The target is a bacterial SRPBCC domain-containing protein. Its site combines the face of a helix with neighbouring strands and loops, offering both aromatic and polar side chains.

Target sequence: MASGLTAEASVEIAAPVGRVWAALTDPTLVKQYFFGTELDTDWKVGGRIVFRGVWEGKTYEDGGTVLAFEPQQRLAYTYWSNFSGLPDTEENRQRVEQRVREHNGKTTVTISQDNVPDEESREHSSANWAMVLGQLKTLVEAQGA

We start from a 73-residue minibinder: SRRERRRELLRELRSELRLLRAYFILIVWFLRRPGKPYDFGPGRFSREQFRMAIQQFIQTFRRILRLIRELRQ

Structure prediction before any mutation:
């Protein structure tokens, strides 16, 4: 049962939803704003989603299963990291959801992540997602400038 | 219209203030817990990302000042 706290962040990007969605789902763009993270997925619901990277000299491979993929609306996936030291069980998995909504040529992106164990962690996870979204905003708005 | 432009600037300002707060939280987090970040998902926080958070804080602050100047005109 996923009953922990939820971390959340949102940003408004001065770009149409199609361009924002491309940046959320295209591994070559993800790598640019997500600290060099290599996204590996076919975006098939029930399929695998993997995030690979290096953190302070250590490689990591995180991810799970795609739960939803609704073009230009939302995507969701389960998330677990071997780096966590916890067993990969349903109790330890988190659900990450990314939603987009366009209004007047601008797009709001909201990312949420559940099953966060305490308020300190929720605040820092929210801030970390906000930093990712800030990098996304910079990348996408530079494409339209 | 002038009123529509002002509403857009205020919306943008609120968005920039949320980012500024987030960068500040990350900077403080790193200063409190150097070398022992807990991982909560993709995009782990590192020394490189700490430098980026400082840079982004400064750039966001500059954008906020520009927005305030535009709102005062």
């Amino acid at each position: 049962m996923a009953s922990g706290l939820t971390a959340e962040a949102s940003v408004e990007i001065a770009a149409p939803v199609g361009r924002v969605w491309a940046a959320l789902t295209d591994p070559t763009l993800v790598k640019q704003y997500f600290f060099g993270t290599e996204l590996d997925t076919d975006w098939k619901v029930g399929g695998r989603i993997v995030f690979r990277g290096v953190w302070e000299g250590k490689t990591y491979e995180d991810g799970g299963t795609v739960l939803a993929f609704e073009p230009q609306q939302r995507l969701a996936y389960t998330y677990w990291s071997n780096f966590s030291g916890l067993p990969d069980t349903e109790e330890n998995r988190q659900r990450v959801e990314q939603r987009v909504r366009e209004h007047n040529g601008k797009t709001t992106v909201t990312i949420s992540q559940d099953n966060v164990p305490d308020e300190e962690s929720r605040e820092h996870s929210s801030a970390n997602w906000a930093m990712v979204l800030g990098q996304l905003k910079t990348l996408v708005e530079a494409q339209g400038a | 219209s002038r009123r529509e432009r002002r509403r857009e600037l205020l919306r943008e300002l609120r968005s920039e203030l949320r980012l500024l707060r987030a960068y500040f939280i990350l900077i403080v987090w790193f200063l409190r817990r150097p070398g022992k970040p807990y991982d909560f998902g993709p995009g782990r926080f590192s020394r490189e990302q700490f430098r980026m958070a400082i840079q982004q804080f400064i750039q966001t602050f500059r954008r906020i000042l520009r927005l305030i100047r535009e709102l005062r005109q």

The binder's first helix lies against the target helix, and a loop leads across the site to its second helix. Every structure and binding effect here is a computational prediction, with nothing measured. Each variant is made from, and compared with, the best design so far, which we call the baseline.

## Variant 1: R32I/F40Y

R32I/F40Y is predicted to be neutral, so the baseline stays. In the first helix, Ile32 gives up arginine's salt bridge to target Glu120. In the loop, Tyr40 keeps a backbone hydrogen bond to target Gln113, while its packing shifts from target Ser125 and Asn128 to Pro117 and Ser121.

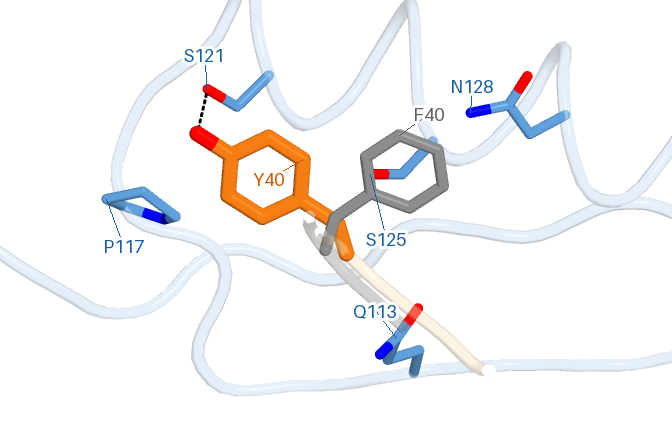
F40Y near target Gln113, Pro117, Ser121, Ser125 and Asn128, with the old side chain gray, the new one orange and target residues blue. Only one of the repeated predictions is pictured each time, with dashes for its possible hydrogen bonds; the discussion ignores those that don't recur across predictions.

## Variant 2: Y38W

Y38W outperforms the baseline in silico and is carried forward. The loop's Tyr38 has no stable partner, whereas tryptophan nestles against target Phe34, Ser125, Asn128 and Trp129 and hydrogen-bonds to Ser125. Its larger ring system probably anchors the loop, offering both a broad nonpolar face and an NH donor.

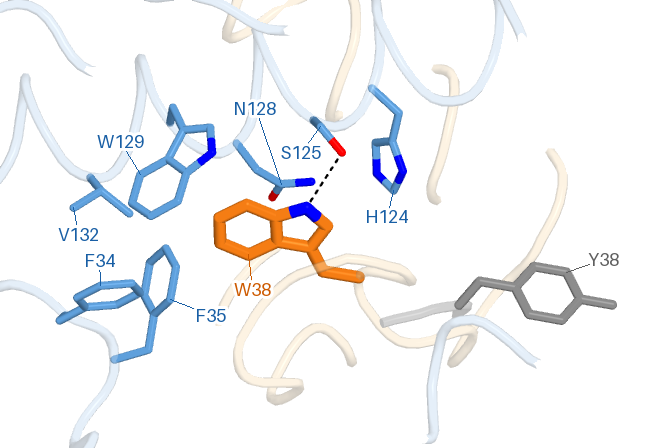
Y38W, with the old binder laid onto the new pose, among target Phe34, Ser125, Asn128 and Trp129.

## Variant 3: F40Y/F45M/M52L

With F40Y/F45M/M52L, predicted affinity decreases, and we keep the baseline. Tyr40 and Met45 add backbone hydrogen bonds to target Gln94 and Trp55, respectively. However, Leu52 in the second helix loses methionine's contact with target Phe35, and binder Trp38 loses target Phe34, Asn128 and Trp129. That loosening may be the cost, though we cannot assign it to one edit.

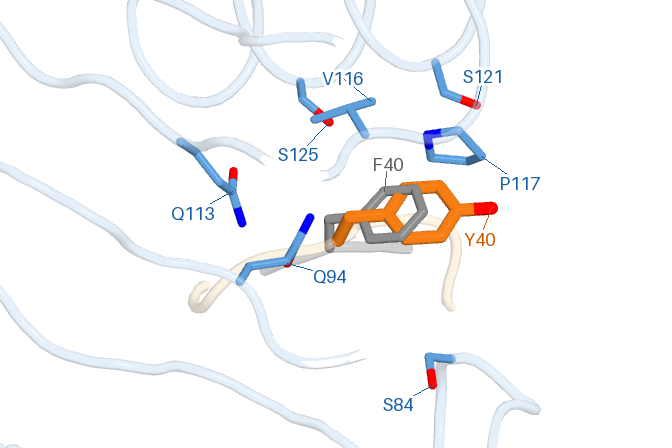
F40Y beside target Gln94, Gln113, Pro117 and Ser121.

## Variant 4: D39E/R44Y

The loop pair D39E/R44Y is predicted to be beneficial and joins the baseline. Glu39 retains the backbone pairing with target Ser84 and adds a backbone hydrogen bond to Ser81. Where Arg44 only grazes target Trp55, Tyr44 rests against it, ring meeting ring. Either edit could supply the gain.

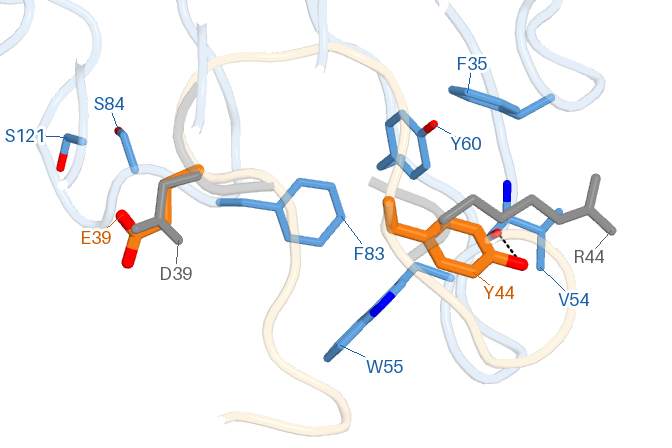
R44Y and D39E with target Phe35, Val54, Trp55 and Ser84.

## Variant 5: F40H

F40H underperforms by a wide margin in silico and is dropped. Histidine keeps the contacts with target Gln113 and Pro117 but loses phenylalanine's packing against Ser84, Gln94 and Ser121. Farther away, the binder's first helix loses salt bridges to target Glu12 and Lys106, suggesting a disturbance beyond the loop.

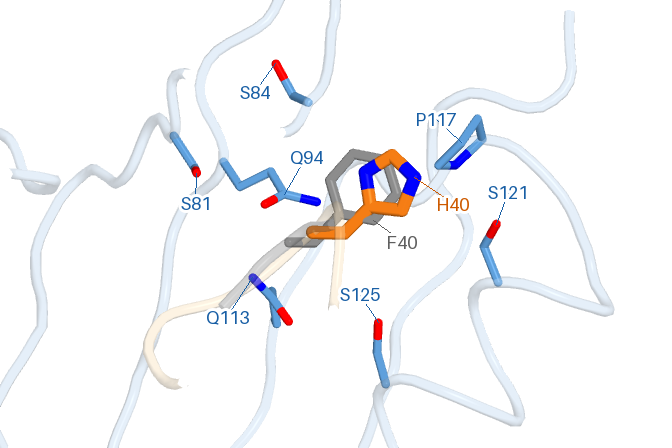
F40H among target Ser84, Gln94, Gln113, Pro117 and Ser121.

## Variant 6: F40H/F45D

Predicted affinity increases with F40H/F45D, giving a new baseline. This time His40 both touches target Gln94 and hydrogen-bonds to it. Asp45, like the phenylalanine before it, hardly meets the target, yet it is the only difference from variant 5. Perhaps it lets the loop settle so that histidine finds a polar partner. An edit's value can depend on its neighbours.

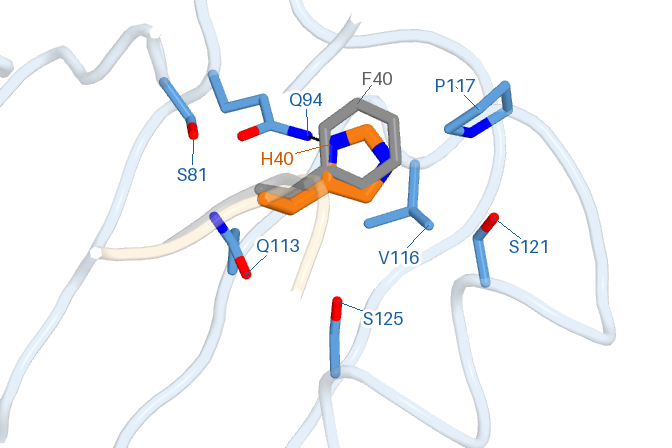
F40H with target Gln94, Gln113 and Pro117.

## Variant 7: L19F

L19F leaves predicted affinity about the same and is not adopted. At this first-helix position, leucine and phenylalanine both cover target Val11, Ala130 and Gly134. This nonpolar patch appears to accept either.

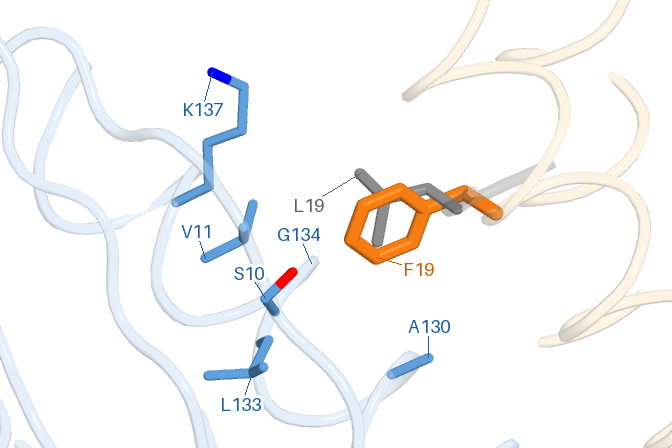
L19F beside target Val11, Ala130 and Gly134.

## Variant 8: F30Y

F30Y is neutral in silico, and the baseline stands. Neither ring at this first-helix position makes lasting contact with the target, so the added hydroxyl seems to have little to work with.

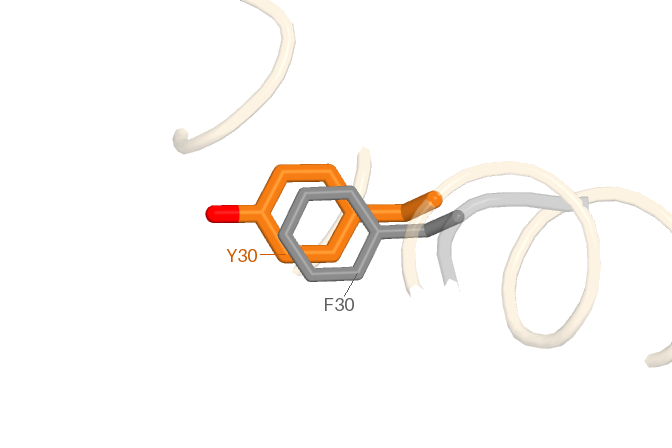
F30Y, with no target residue close enough to be drawn.

## Variant 9: H40Y/G43F

H40Y/G43F is predicted to be deleterious and is set aside. Tyr40 loses histidine's hydrogen bond and packing with target Gln94. Phe43 reaches target Asn128 and Trp129 but gives up glycine's backbone hydrogen bond to Tyr60. The lost polar contacts, or the loss of glycine's flexibility, may outweigh the extra packing.

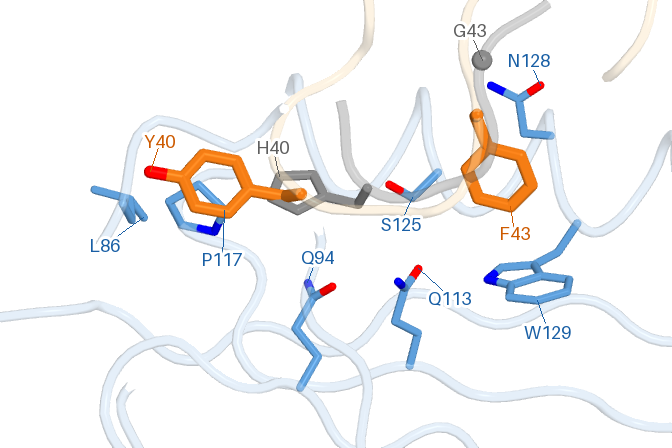
H40Y and G43F with target Gln94, Pro117, Asn128 and Trp129.

## Variant 10: E8F/E16Q

E8F/E16Q performs much like the baseline in silico and is not kept. In the first helix, Phe8 trades a hydrogen bond to target Asn104 for packing against Lys106, while Gln16 loses a salt bridge to target Lys137. These contacts may matter little, or the changes may cancel.

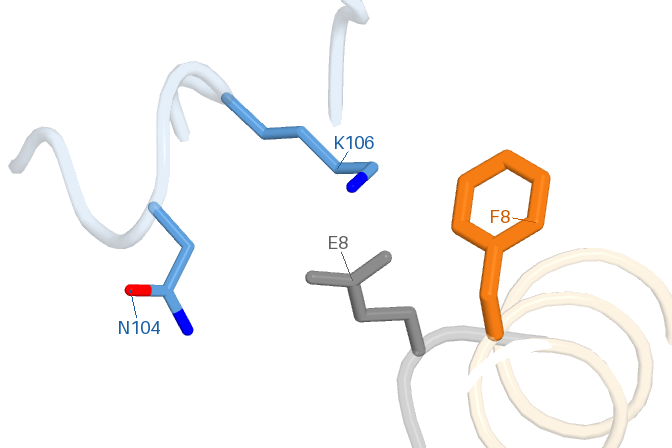
E8F near target Asn104 and Lys106.

## Variant 11: E4L/W38N

Predicted affinity decreases sharply with E4L/W38N, so the baseline holds. Leu4, early in the first helix, loses a hydrogen bond to target Asn104. Asn38 touches only target His124, where tryptophan engages Phe35, Ser125, Asn128 and Trp129. A small amide cannot fill the same space, which is the likelier cause, although the edits are not separated.

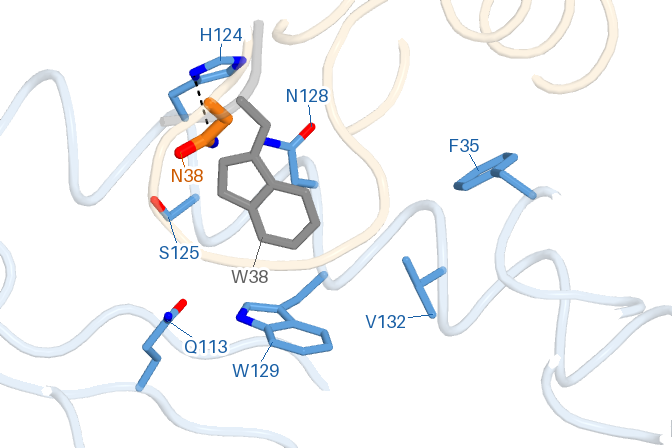
W38N among target Phe35, His124, Ser125, Asn128 and Trp129.

## Variant 12: W29T/W38Q

W29T/W38Q is predicted to be strongly deleterious and is discarded. Thr29 in the first helix still touches target His124, but loses the hydrogen bond to it and the packing against Glu120. Gln38 merely brushes target Phe83, and the binder loop loses backbone hydrogen bonds to target Ser81 and Ser84. This fits an anchoring role for Trp38, though removing Trp29 may contribute.

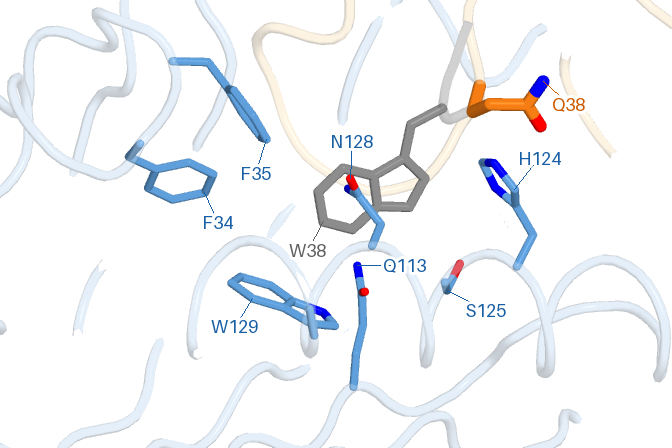
W38Q with target Phe35, Ser125, Asn128 and Trp129.

## Variant 13: R11Q/L19F/F30Y

R11Q/L19F/F30Y outperforms in silico, and all three first-helix edits enter the baseline. Gln11 gives up a salt bridge to target Glu12, Phe19 covers the same patch as leucine, and Tyr30 stays clear of the target. Elsewhere, binder Arg21 regains a salt bridge to target Glu123, and binder Trp38 adds contact with target His124. L19F and F30Y are each neutral alone, pointing to R11Q or the combination, but the local contacts do not explain the gain.

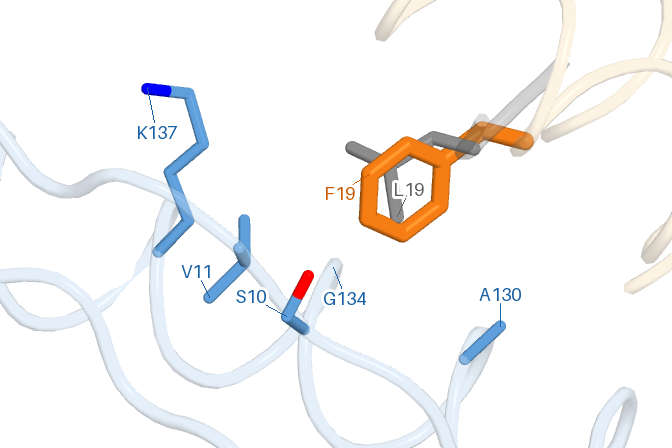
L19F with target Val11, Ala130 and Gly134.

## Variant 14: L26Y/R32Y

L26Y/R32Y brings a large decrease in predicted affinity and is not retained. Tyr26 keeps leucine's contacts with target Asn128 and Met131 but loses Ala127, and Tyr32 loses the salt bridge to target Glu120. Variant 1 tolerates losing that bridge, so suspicion falls on Tyr26, which may be too bulky between the helices.

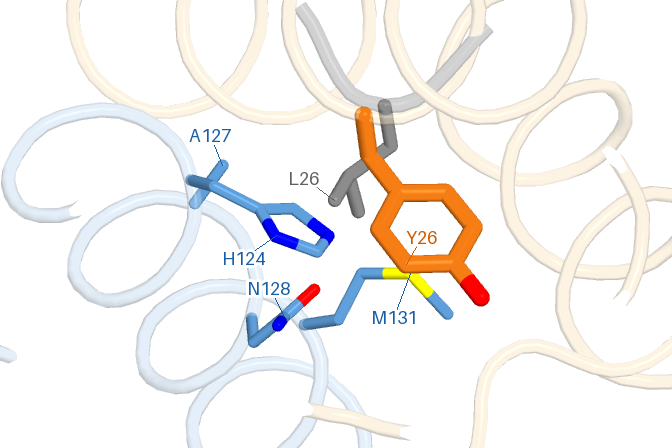
L26Y beside target His124, Ala127, Asn128 and Met131.

## Variant 15: F19H/E39P

In silico, F19H/E39P underperforms badly, leaving the baseline in place. His19 hydrogen-bonds to the backbone of target Ser10 and Ala130 but loses contact with Gly134. Pro39 keeps the backbone pairing with target Ser84 while losing glutamate's hydrogen bonds to Ser81, Ser121 and His124. Both a polar ring on a nonpolar patch and a rigid residue in the loop could be costly.

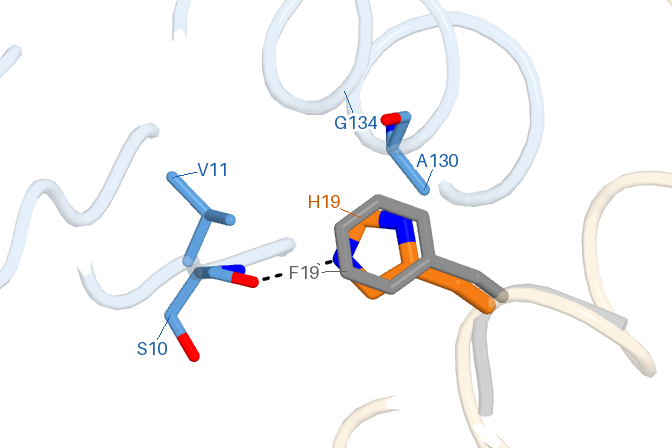
F19H near target Ser10, Val11, Ala130 and Gly134.

## Variant 16: Q11N/Y44A/S46I

Q11N/Y44A/S46I is predicted to be deleterious and is left behind. Asn11 loses an already faint contact with target Glu12, while Ile46 in the second helix gains packing against target Trp55. Ala44 gives up tyrosine's packing against target Phe35, and binder positions 43 and 44 both lose backbone pairing with target Val54. The tyrosine ring may help hold that stretch in place.

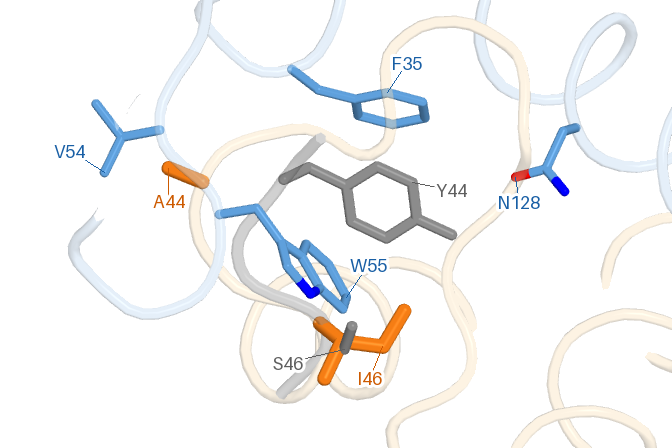
Y44A and S46I with target Phe35, Val54 and Trp55.

## What the predictions favor

The best design is variant 13, which carries R11Q/L19F/F30Y/Y38W/D39E/F40H/R44Y/F45D. It far outperforms the start in silico, and its interface is predicted with confidence.

Final sequence: SRRERRRELLQELRSELRFLRAYFILIVWYLRRPGKPWEHGPGYDSREQFRMAIQQFIQTFRRILRLIRELRQ

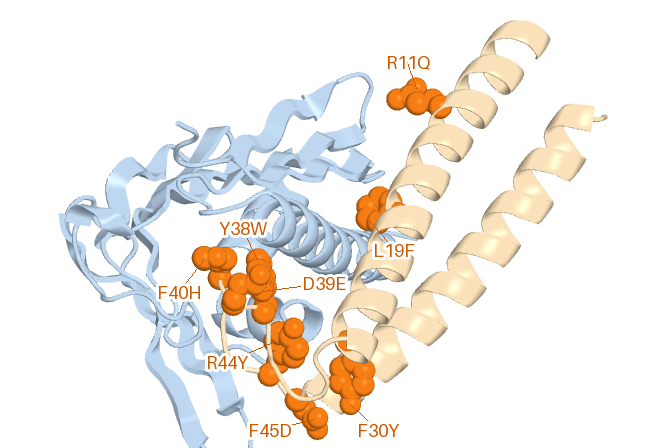
The final complex, with the target pale blue, the binder pale orange and side chains that differ from the start as orange spheres.

The predictions favor a binder loop anchored by tryptophan at 38, against target Phe34, Phe35, Ser125 and Trp129. Around it, they favor hydrogen-bonding side chains in Glu39 and His40, the latter when accompanied by Asp45. Glycines at 41 and 43 contribute backbone hydrogen bonds, and an aromatic ring at 44 meets target Phe35.

On the binder's first helix, the favored pattern is a nonpolar side chain at 19, leucine at 26 and tryptophan at 29, with Arg21 and Arg32 facing target glutamates. Individual salt bridges appear more dispensable than this packing.

The changes to avoid, mostly inferred from combined edits, are smaller polar residues at 38, proline at 39, bulky rings at 26 or 43, histidine at 19 and alanine at 44.